# Fitting a helical minibinder to a cyanobacterial ferredoxin

A surface that mixes greasy side chains, exposed backbone and charges of both signs poses a chemical problem: a binder must cover the nonpolar parts without stranding polar groups away from water. The site here is such a surface, made of loops and neighbouring helices on a soluble [2Fe-2S] ferredoxin from Cyanobacteriota.

The target sequence is: MATMTMTPPKNAVKTHNVTLVFPDGNKKVLNVKEGEYISDVAITQGIKLPSSCNAGVCVTCTGKLVEGSIIHDHTFLQPKEEEAGFLLTCRTFVTSDCVILTNQEDALLDM

The starting minibinder, 70 residues long, is: SARARLIDKFYITAERIRKIRELIIELLLEGRKPRSKLTEKEREARLREMFKALRKFQRRLLRLYRKIVQ

Predicted complex (target, then binder):
């Protein structure tokens, strides 16, 4: 019985500051854990973002990454749209502190 | 050119419609699995939103087509 236990990995879930910049210039900061969708955290913190499907198909929730890094679990945006910084807040996870423009659906569709 | 941009938007919109239809099919197949991760209610809600999105982009596709042929 003596040896080995595999200790569980330390479960320090990183939390990042996500600064949302709204069309009127107002900024709000979310505290987003890795593994949480940006839009879910916004709802929990009472911050209103455009949403409809929450499945990454309607693009209503489009934002644009100004600074930071993200990953996502959808294939809906074209590579050139992702390269320009567009993201879907309902299907996007942060991997660093981020600055994100909200309400970018029209910019995406007009690209 | 303005016309070239409209044509690009048309084909991007058509691709989005195709992807939404694929996701609808995947969601329907997921509900047939014995170990589905979604409840019936969650699946129905997602399907409703996907059909709503499908109609949105179908209307957009028609508007783009009309602009291209004017």
């Amino acid at each position: 019985m003596a040896t080995m236990t595999m200790t569980p990995p330390k479960n320090a879930v990183k939390t990042h500051n996500v600064t949302l910049v709204f069309p009127d210039g107002n900024k709000k900061v979310l505290n987003v854990k890795e593994g949480e969708y940006i839009s879910d955290v916004a709802i929990t913190q009472g911050i209103k973002l455009p949403s409809s499907c929450n499945a990454g198909v309607c693009v209503t929730c489009t934002g644009k990454l100004v600074e930071g890094s993200i990953i996502h679990d959808h294939t809906f945006l074209q590579p050139k749209e992702e390269e320009a910084g567009f993201l879907l807040t309902c299907r996007t996870f942060v991997t660093s502190d981020c600055v994100i423009l909200t309400n970018q659906e029209d910019a995406l569709l007009d690209m | 050119s303005a016309r070239a941009r409209l044509i690009d938007k048309f084909y991007i919109t058509a691709e989005r419609i195709r992807k939404i239809r694929e996701l609808i099919i995947e969601l329907l197949l997921e509900g047939r699995k014995p170990r589905s991760k979604l409840t019936e209610k969650e699946r129905e809600a997602r399907l409703r939103e996907m059909f709503k999105a499908l109609r949105k982009f179908q209307r957009r596709l028609l508007r783009l087509y009309r602009k291209i042929v004017q």

Helix 1 of the binder runs past target T75, F76 and E81. Helix 2 faces the target loop from S52 to V59, as well as the helical residues E105 and L109. Each round makes one or more substitutions in the current lead, meaning the best design so far. All structures and outcomes come from computer prediction, and none is a laboratory measurement.

## Round 1: E49H

E49H, on binder helix 2, is predicted to be tolerated, leaving the ranking essentially unchanged. The glutamate rests against target C53, and histidine does the same. A negative charge therefore seems unnecessary for this contact. The starting design remains the current lead.

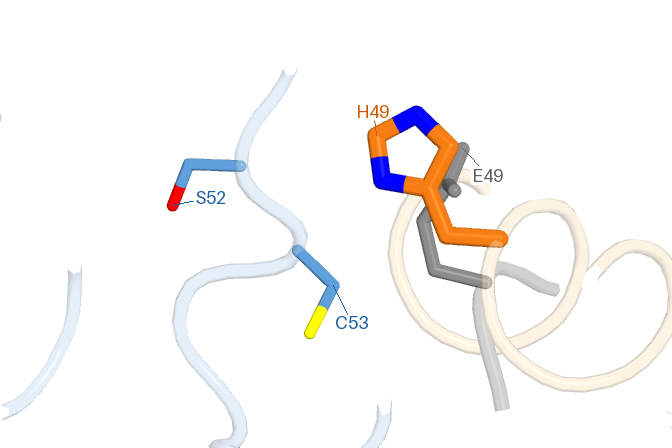
Binder E49H beside target S52 and C53, with the old side chain in gray, the new one in orange and target residues in blue. These views use one predicted model apiece and draw its polar contacts as dashes; the description keeps to bonds found in a majority of the models.

## Round 2: R5P/A53L

The pair R5P/A53L is predicted to be severely damaging. Beforehand, binder R5 only grazes target D110 and M111, and binder A53 only grazes target V57. Afterwards, the binder cannot be placed reliably. Proline may disturb helix 1 because it lacks a backbone NH, or leucine may crowd the target loop, but the round cannot separate these possibilities. Neither substitution is kept.

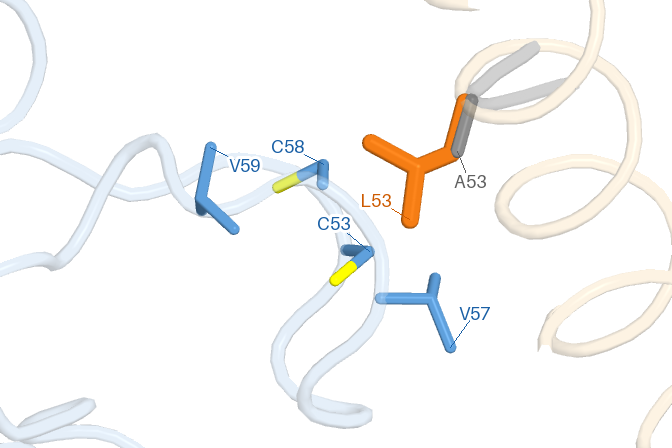
A53L, with the variant laid onto the earlier design's pose, near target C53, V57, C58 and V59.

## Round 3: F57I

F57I is also predicted to be severely damaging, and is dropped. The phenylalanine on binder helix 2 lies against target V59 and L109, linking a loop to a helix. With isoleucine, no dependable complex emerges. Hydrophobicity alone appears insufficient, perhaps because a shorter, branched side chain cannot fill the space of a flat ring.

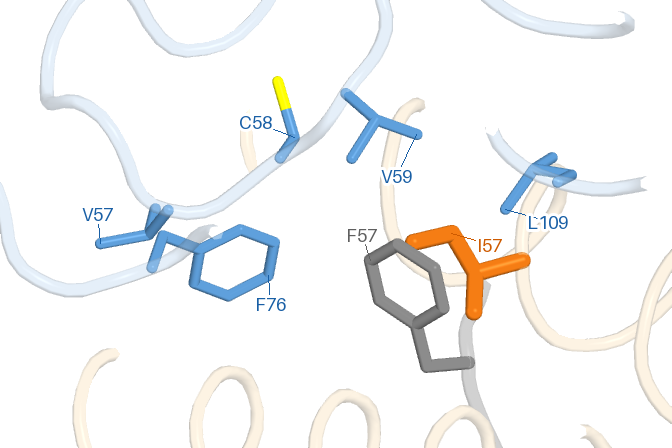
Binder F57I among target V57, C58, V59, F76 and L109.

## Round 4: L23A

On helix 1, L23A is predicted to be advantageous. Leucine and alanine each make only glancing contact with target V57, so the contacts do not explain the gain. One possibility is that a smaller side chain lets the helix settle more comfortably beside the loop. This variant becomes the current lead.

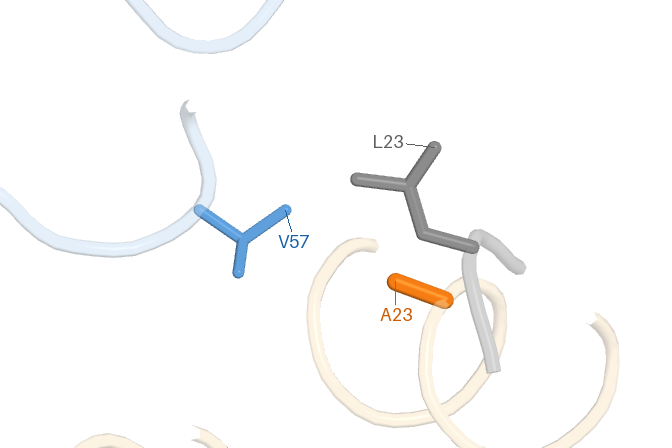
Binder L23A next to target V57.

## Round 5: E49K

The charge reversal E49K is predicted to be damaging. In the current lead, binder E49 now hydrogen-bonds to target S52 and sits against both S52 and C53. Lysine still touches S52 but loses the hydrogen bond and the C53 contact, which may account for the decline. A like-charge approach between binder R46 and target R91 also disappears, without rescuing the variant. E49 stays.

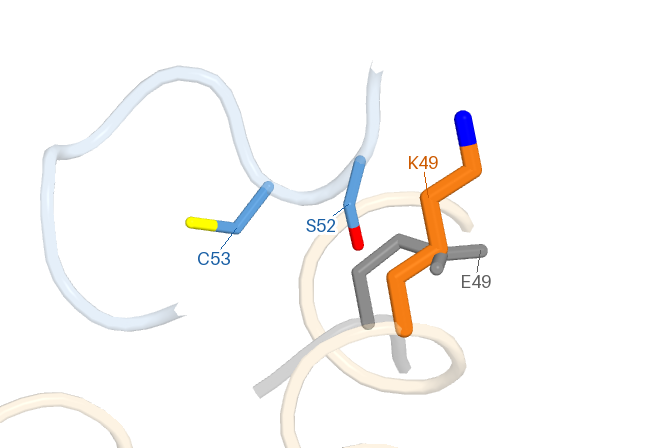
Binder E49K beside target S52 and C53.

## Round 6: E49D

E49D, which keeps the charge, is predicted to be damaging as well. Aspartate remains against target S52 and C53, but the hydrogen bond to S52 is gone, plausibly because the side chain is a methylene shorter. Negative charge alone does not seem to satisfy this position, and the current lead is unchanged.

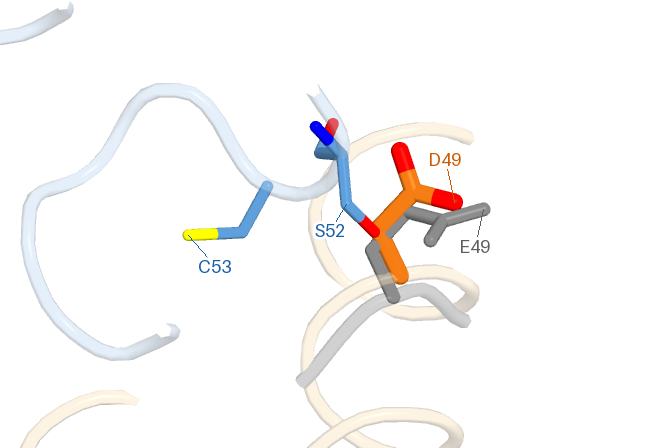
Binder E49D with target S52 and C53.

## Round 7: R16W

The prediction for R16W is that it is severely damaging. Binder R16, on helix 1, lies against target F76 and forms a salt bridge with target E81. Arginine suits such a boundary because it offers both a packing surface and a charged tip. The tryptophan variant has no trustworthy placement and is discarded. Lost charge and added bulk are both plausible causes.

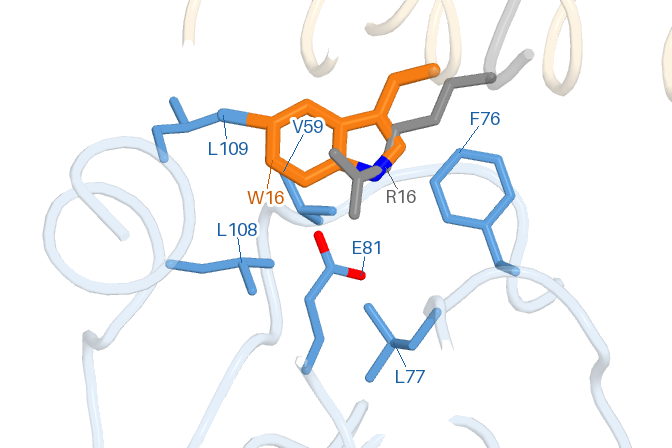
Binder R16W among target V59, F76, L77, E81, L108 and L109.

## Round 8: K19R

K19R is predicted to be damaging. Binder K19 hydrogen-bonds to the backbone of target T75 and leans on F76. Arginine also hydrogen-bonds to T75, though no longer to its backbone, and touches both residues. Elsewhere, binder K9 loses contact with target D110, binder E49 parts from target C53, and binder R46 moves away from target R91. The broader arginine tip may shift the whole binder, so K19 is retained.

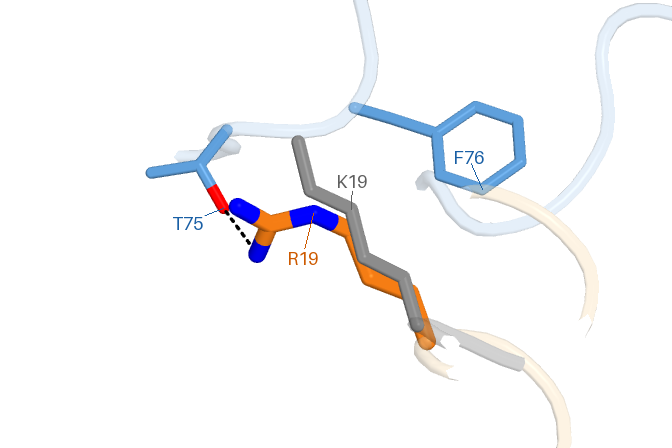
Binder K19R beside target T75 and F76.

## Round 9: A45R

A45R, on helix 2, is predicted to be advantageous. Alanine makes no consistent contact with the target, whereas arginine hydrogen-bonds to the backbone of target S52 and C53. Loops often leave carbonyl oxygens exposed, and a long donor side chain can reach them. This probably outweighs the accompanying loss of contact between binder K9 and target D110. The current lead now carries L23A/A45R.

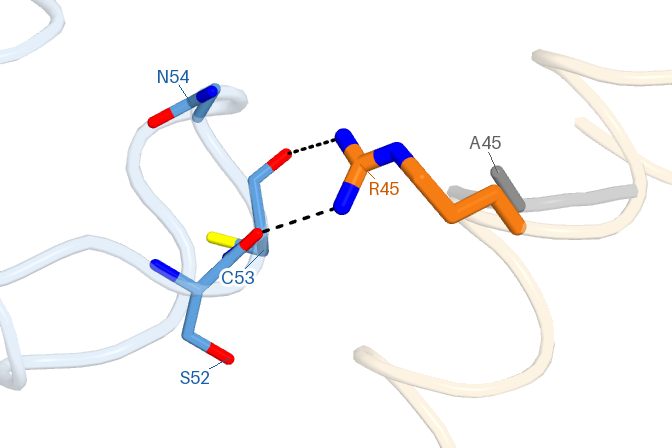
Binder A45R near target S52, C53 and N54.

## Round 10: D8Y/A23Y

Together, D8Y/A23Y are predicted to be severely damaging. Binder D8 forms a salt bridge with target K80, whereas Y8 merely brushes Q78 and K80. Binder A23 by now sits against target V57, and Y23 spreads over target C53, A55 and V57.

The rest of the interface rearranges. Binder R46 gains a hydrogen bond to the target C53 backbone, and binder M50 meets target C53 and C58. However, binder I20 leaves target V57 and F76, and binder R45 loses its bond to the C53 backbone. The new contacts seem to displace more useful ones, though neither tyrosine can be blamed alone. Both are dropped.

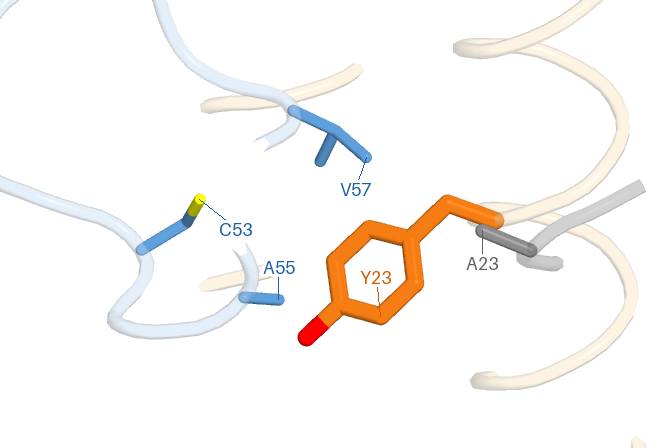
Binder A23Y beside target C53, A55 and V57.

## Round 11: D8W

D8W is predicted to be damaging. Tryptophan lies against target K80 but cannot reproduce the aspartate's salt bridge, and binder R60 also loses its packing against target L109. This suggests that K80 is better served by an opposite charge than by an aromatic surface. The current lead keeps D8.

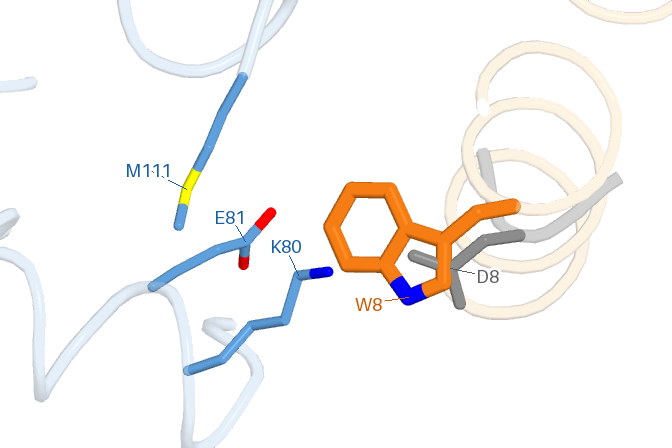
Binder D8W near target K80, E81 and M111.

## Round 12: E49Q

Exchanging acid for amide with E49Q is predicted to be damaging. Like glutamate, glutamine hydrogen-bonds to target S52 and rests against S52 and C53, so the contacts leave the result unexplained. Loss of charge is an incomplete answer, since histidine is tolerated in round 1. The substitution is not carried forward.

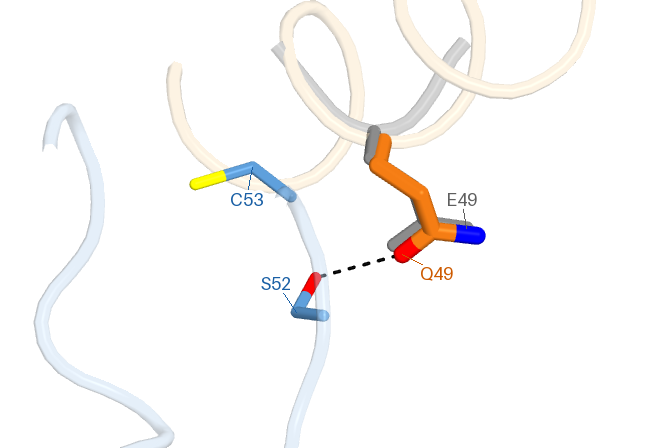
Binder E49Q alongside target S52 and C53.

## Round 13: R16H/K19Y

R16H/K19Y is predicted to be severely damaging. In the current lead, both binder residues contact target F76, while R16 pairs with target E81 and K19 touches target T75 and bonds to its backbone. The variant's position on the target is too uncertain to interpret. Replacing both long, positive side chains probably undermines this patch, but their shares of the effect are unknown. Neither change is kept.

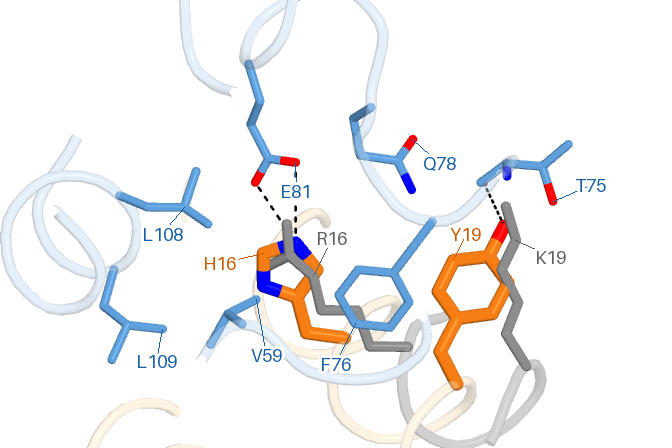
Binder R16H/K19Y with surrounding target residues, including T75, F76, Q78 and E81.

## Round 14: K56R

On helix 2, K56R is predicted to be tolerated, with no clear change in ranking. Lysine and arginine each form a salt bridge with target E105. Compare round 8, where the same exchange is damaging: a pairing between flexible side chains may accommodate a new shape more easily than a bond to backbone. The current lead retains K56.

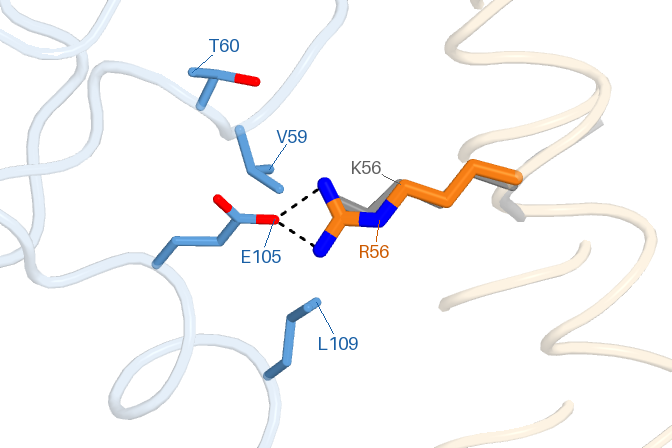
Binder K56R near target V59, T60, E105 and L109.

## Round 15: I20V/E49H

The combination I20V/E49H is predicted to be advantageous. Valine preserves the isoleucine's contacts with target V57 and F76. Histidine preserves the glutamate's hydrogen bond to target S52 and its packing against S52 and C53. The contacts thus offer no explanation. E49H alone is neutral in round 1, but that design lacks L23A and A45R, so the gain cannot be assigned to I20V. Both substitutions enter the current lead.

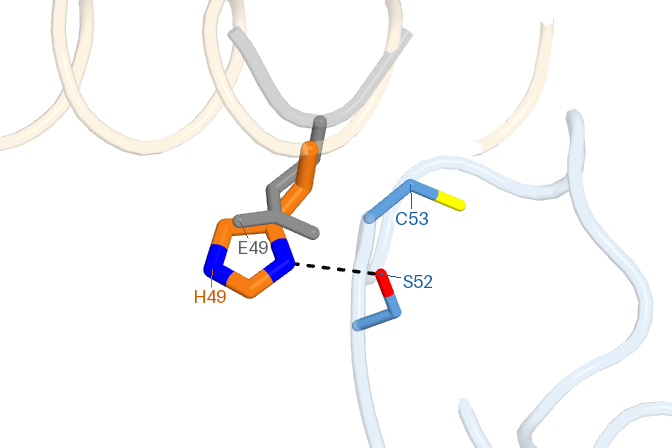
The binder's E49H substitution beside target S52 and C53.

## Round 16: R16M/R60F

R16M/R60F is predicted to be severely damaging, and is set aside. Binder R16 engages target F76 and E81, while binder R60 lies against target L109 and hydrogen-bonds to its backbone. The replacements offer nonpolar surface, but their side chains can supply neither polar interaction. That may be why no reliable complex is modelled, although the two effects cannot be separated.

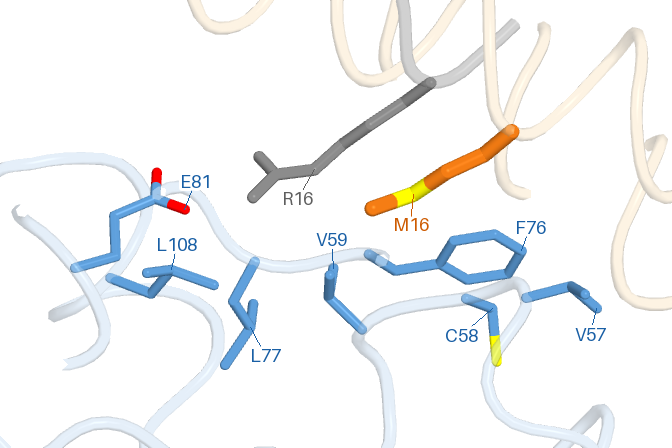
Binder R16M with nearby target residues, including V59, F76, E81 and L108.

## Round 17: R16F

R16F is predicted to be severely damaging. Where arginine contacts target F76 and pairs with E81, the phenylalanine variant yields no credible arrangement. A ring smaller than tryptophan thus fares badly too, which points toward a need for arginine's charge and reach. R16 stays.

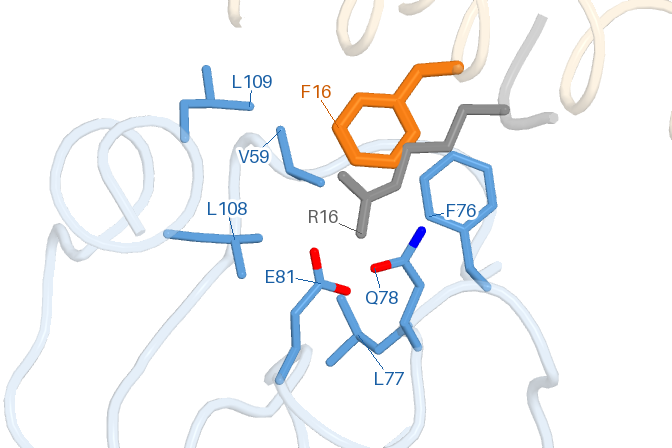
Binder R16F with neighbouring target residues, including F76, L77, Q78 and E81.

## Round 18: H49N

H49N is predicted to be severely damaging. Binder H49 hydrogen-bonds to target S52 and covers both S52 and C53. Asparagine bonds to the S52 backbone instead and still touches that residue, but loses C53. The smaller side chain may cover the loop less well, though round 12 shows that contacts tell only part of the story here. H49 is retained.

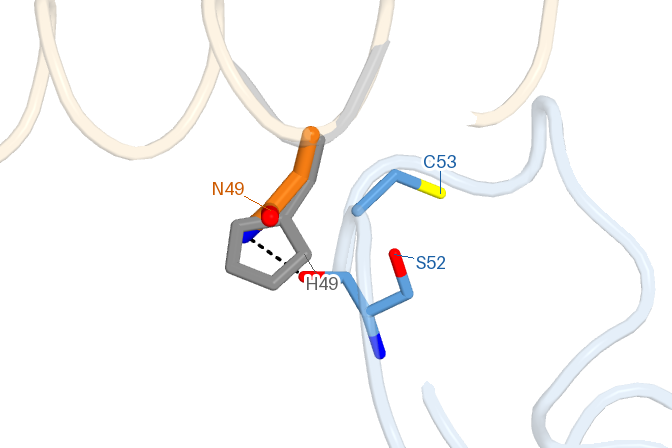
Binder H49N next to target S52 and C53.

## The best design of the series

The design from round 15 is the best overall. It carries I20V/L23A/A45R/E49H, ranks far above the start and has a confidently predicted interface.

Its sequence is: SARARLIDKFYITAERIRKVREAIIELLLEGRKPRSKLTEKERERRLRHMFKALRKFQRRLLRLYRKIVQ

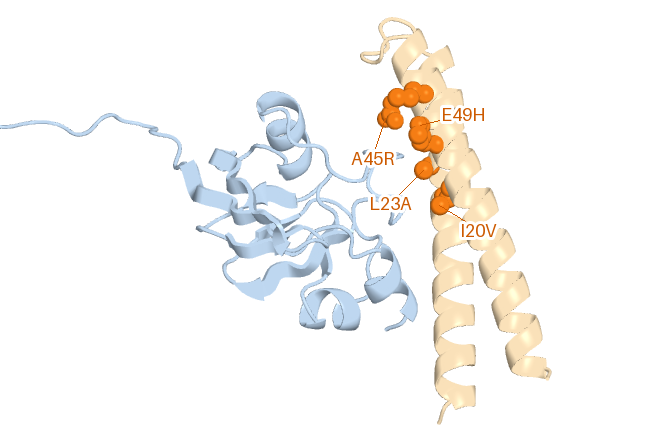
The whole final complex, with the target in pale blue, the binder in pale orange and side chains that differ from the start as orange spheres.

## What this target wants from a binder

The predictions favor a closely fitted nonpolar centre. In the best design, aromatic binder F57 meets target C58, V59 and F76, while binder V20, A23 and M50 gather around target V57. Binder position 20 accepts a modest branched side chain, and position 23 does better with alanine than leucine.

Around that centre, they favor matched charges and donors that reach target backbone. Binder R16 pairs with target E81, and every variant lacking it fares far worse. Binder D8 complements target K80, and either lysine or arginine at binder position 56 serves target E105. Binder K19, R45 and R60 bond to target backbone at T75, at S52 and C53, and at L109, respectively. At binder position 49, histidine or glutamate is preferred against target S52 and C53.

The changes to avoid, by these predictions, are replacing binder R16, trading F57 for isoleucine, putting a large aromatic at position 8, and placing lysine, aspartate, glutamine or asparagine at position 49. Even arginine for lysine at position 19 is disfavored, so a side chain here appears to need a suitable shape as well as suitable chemistry.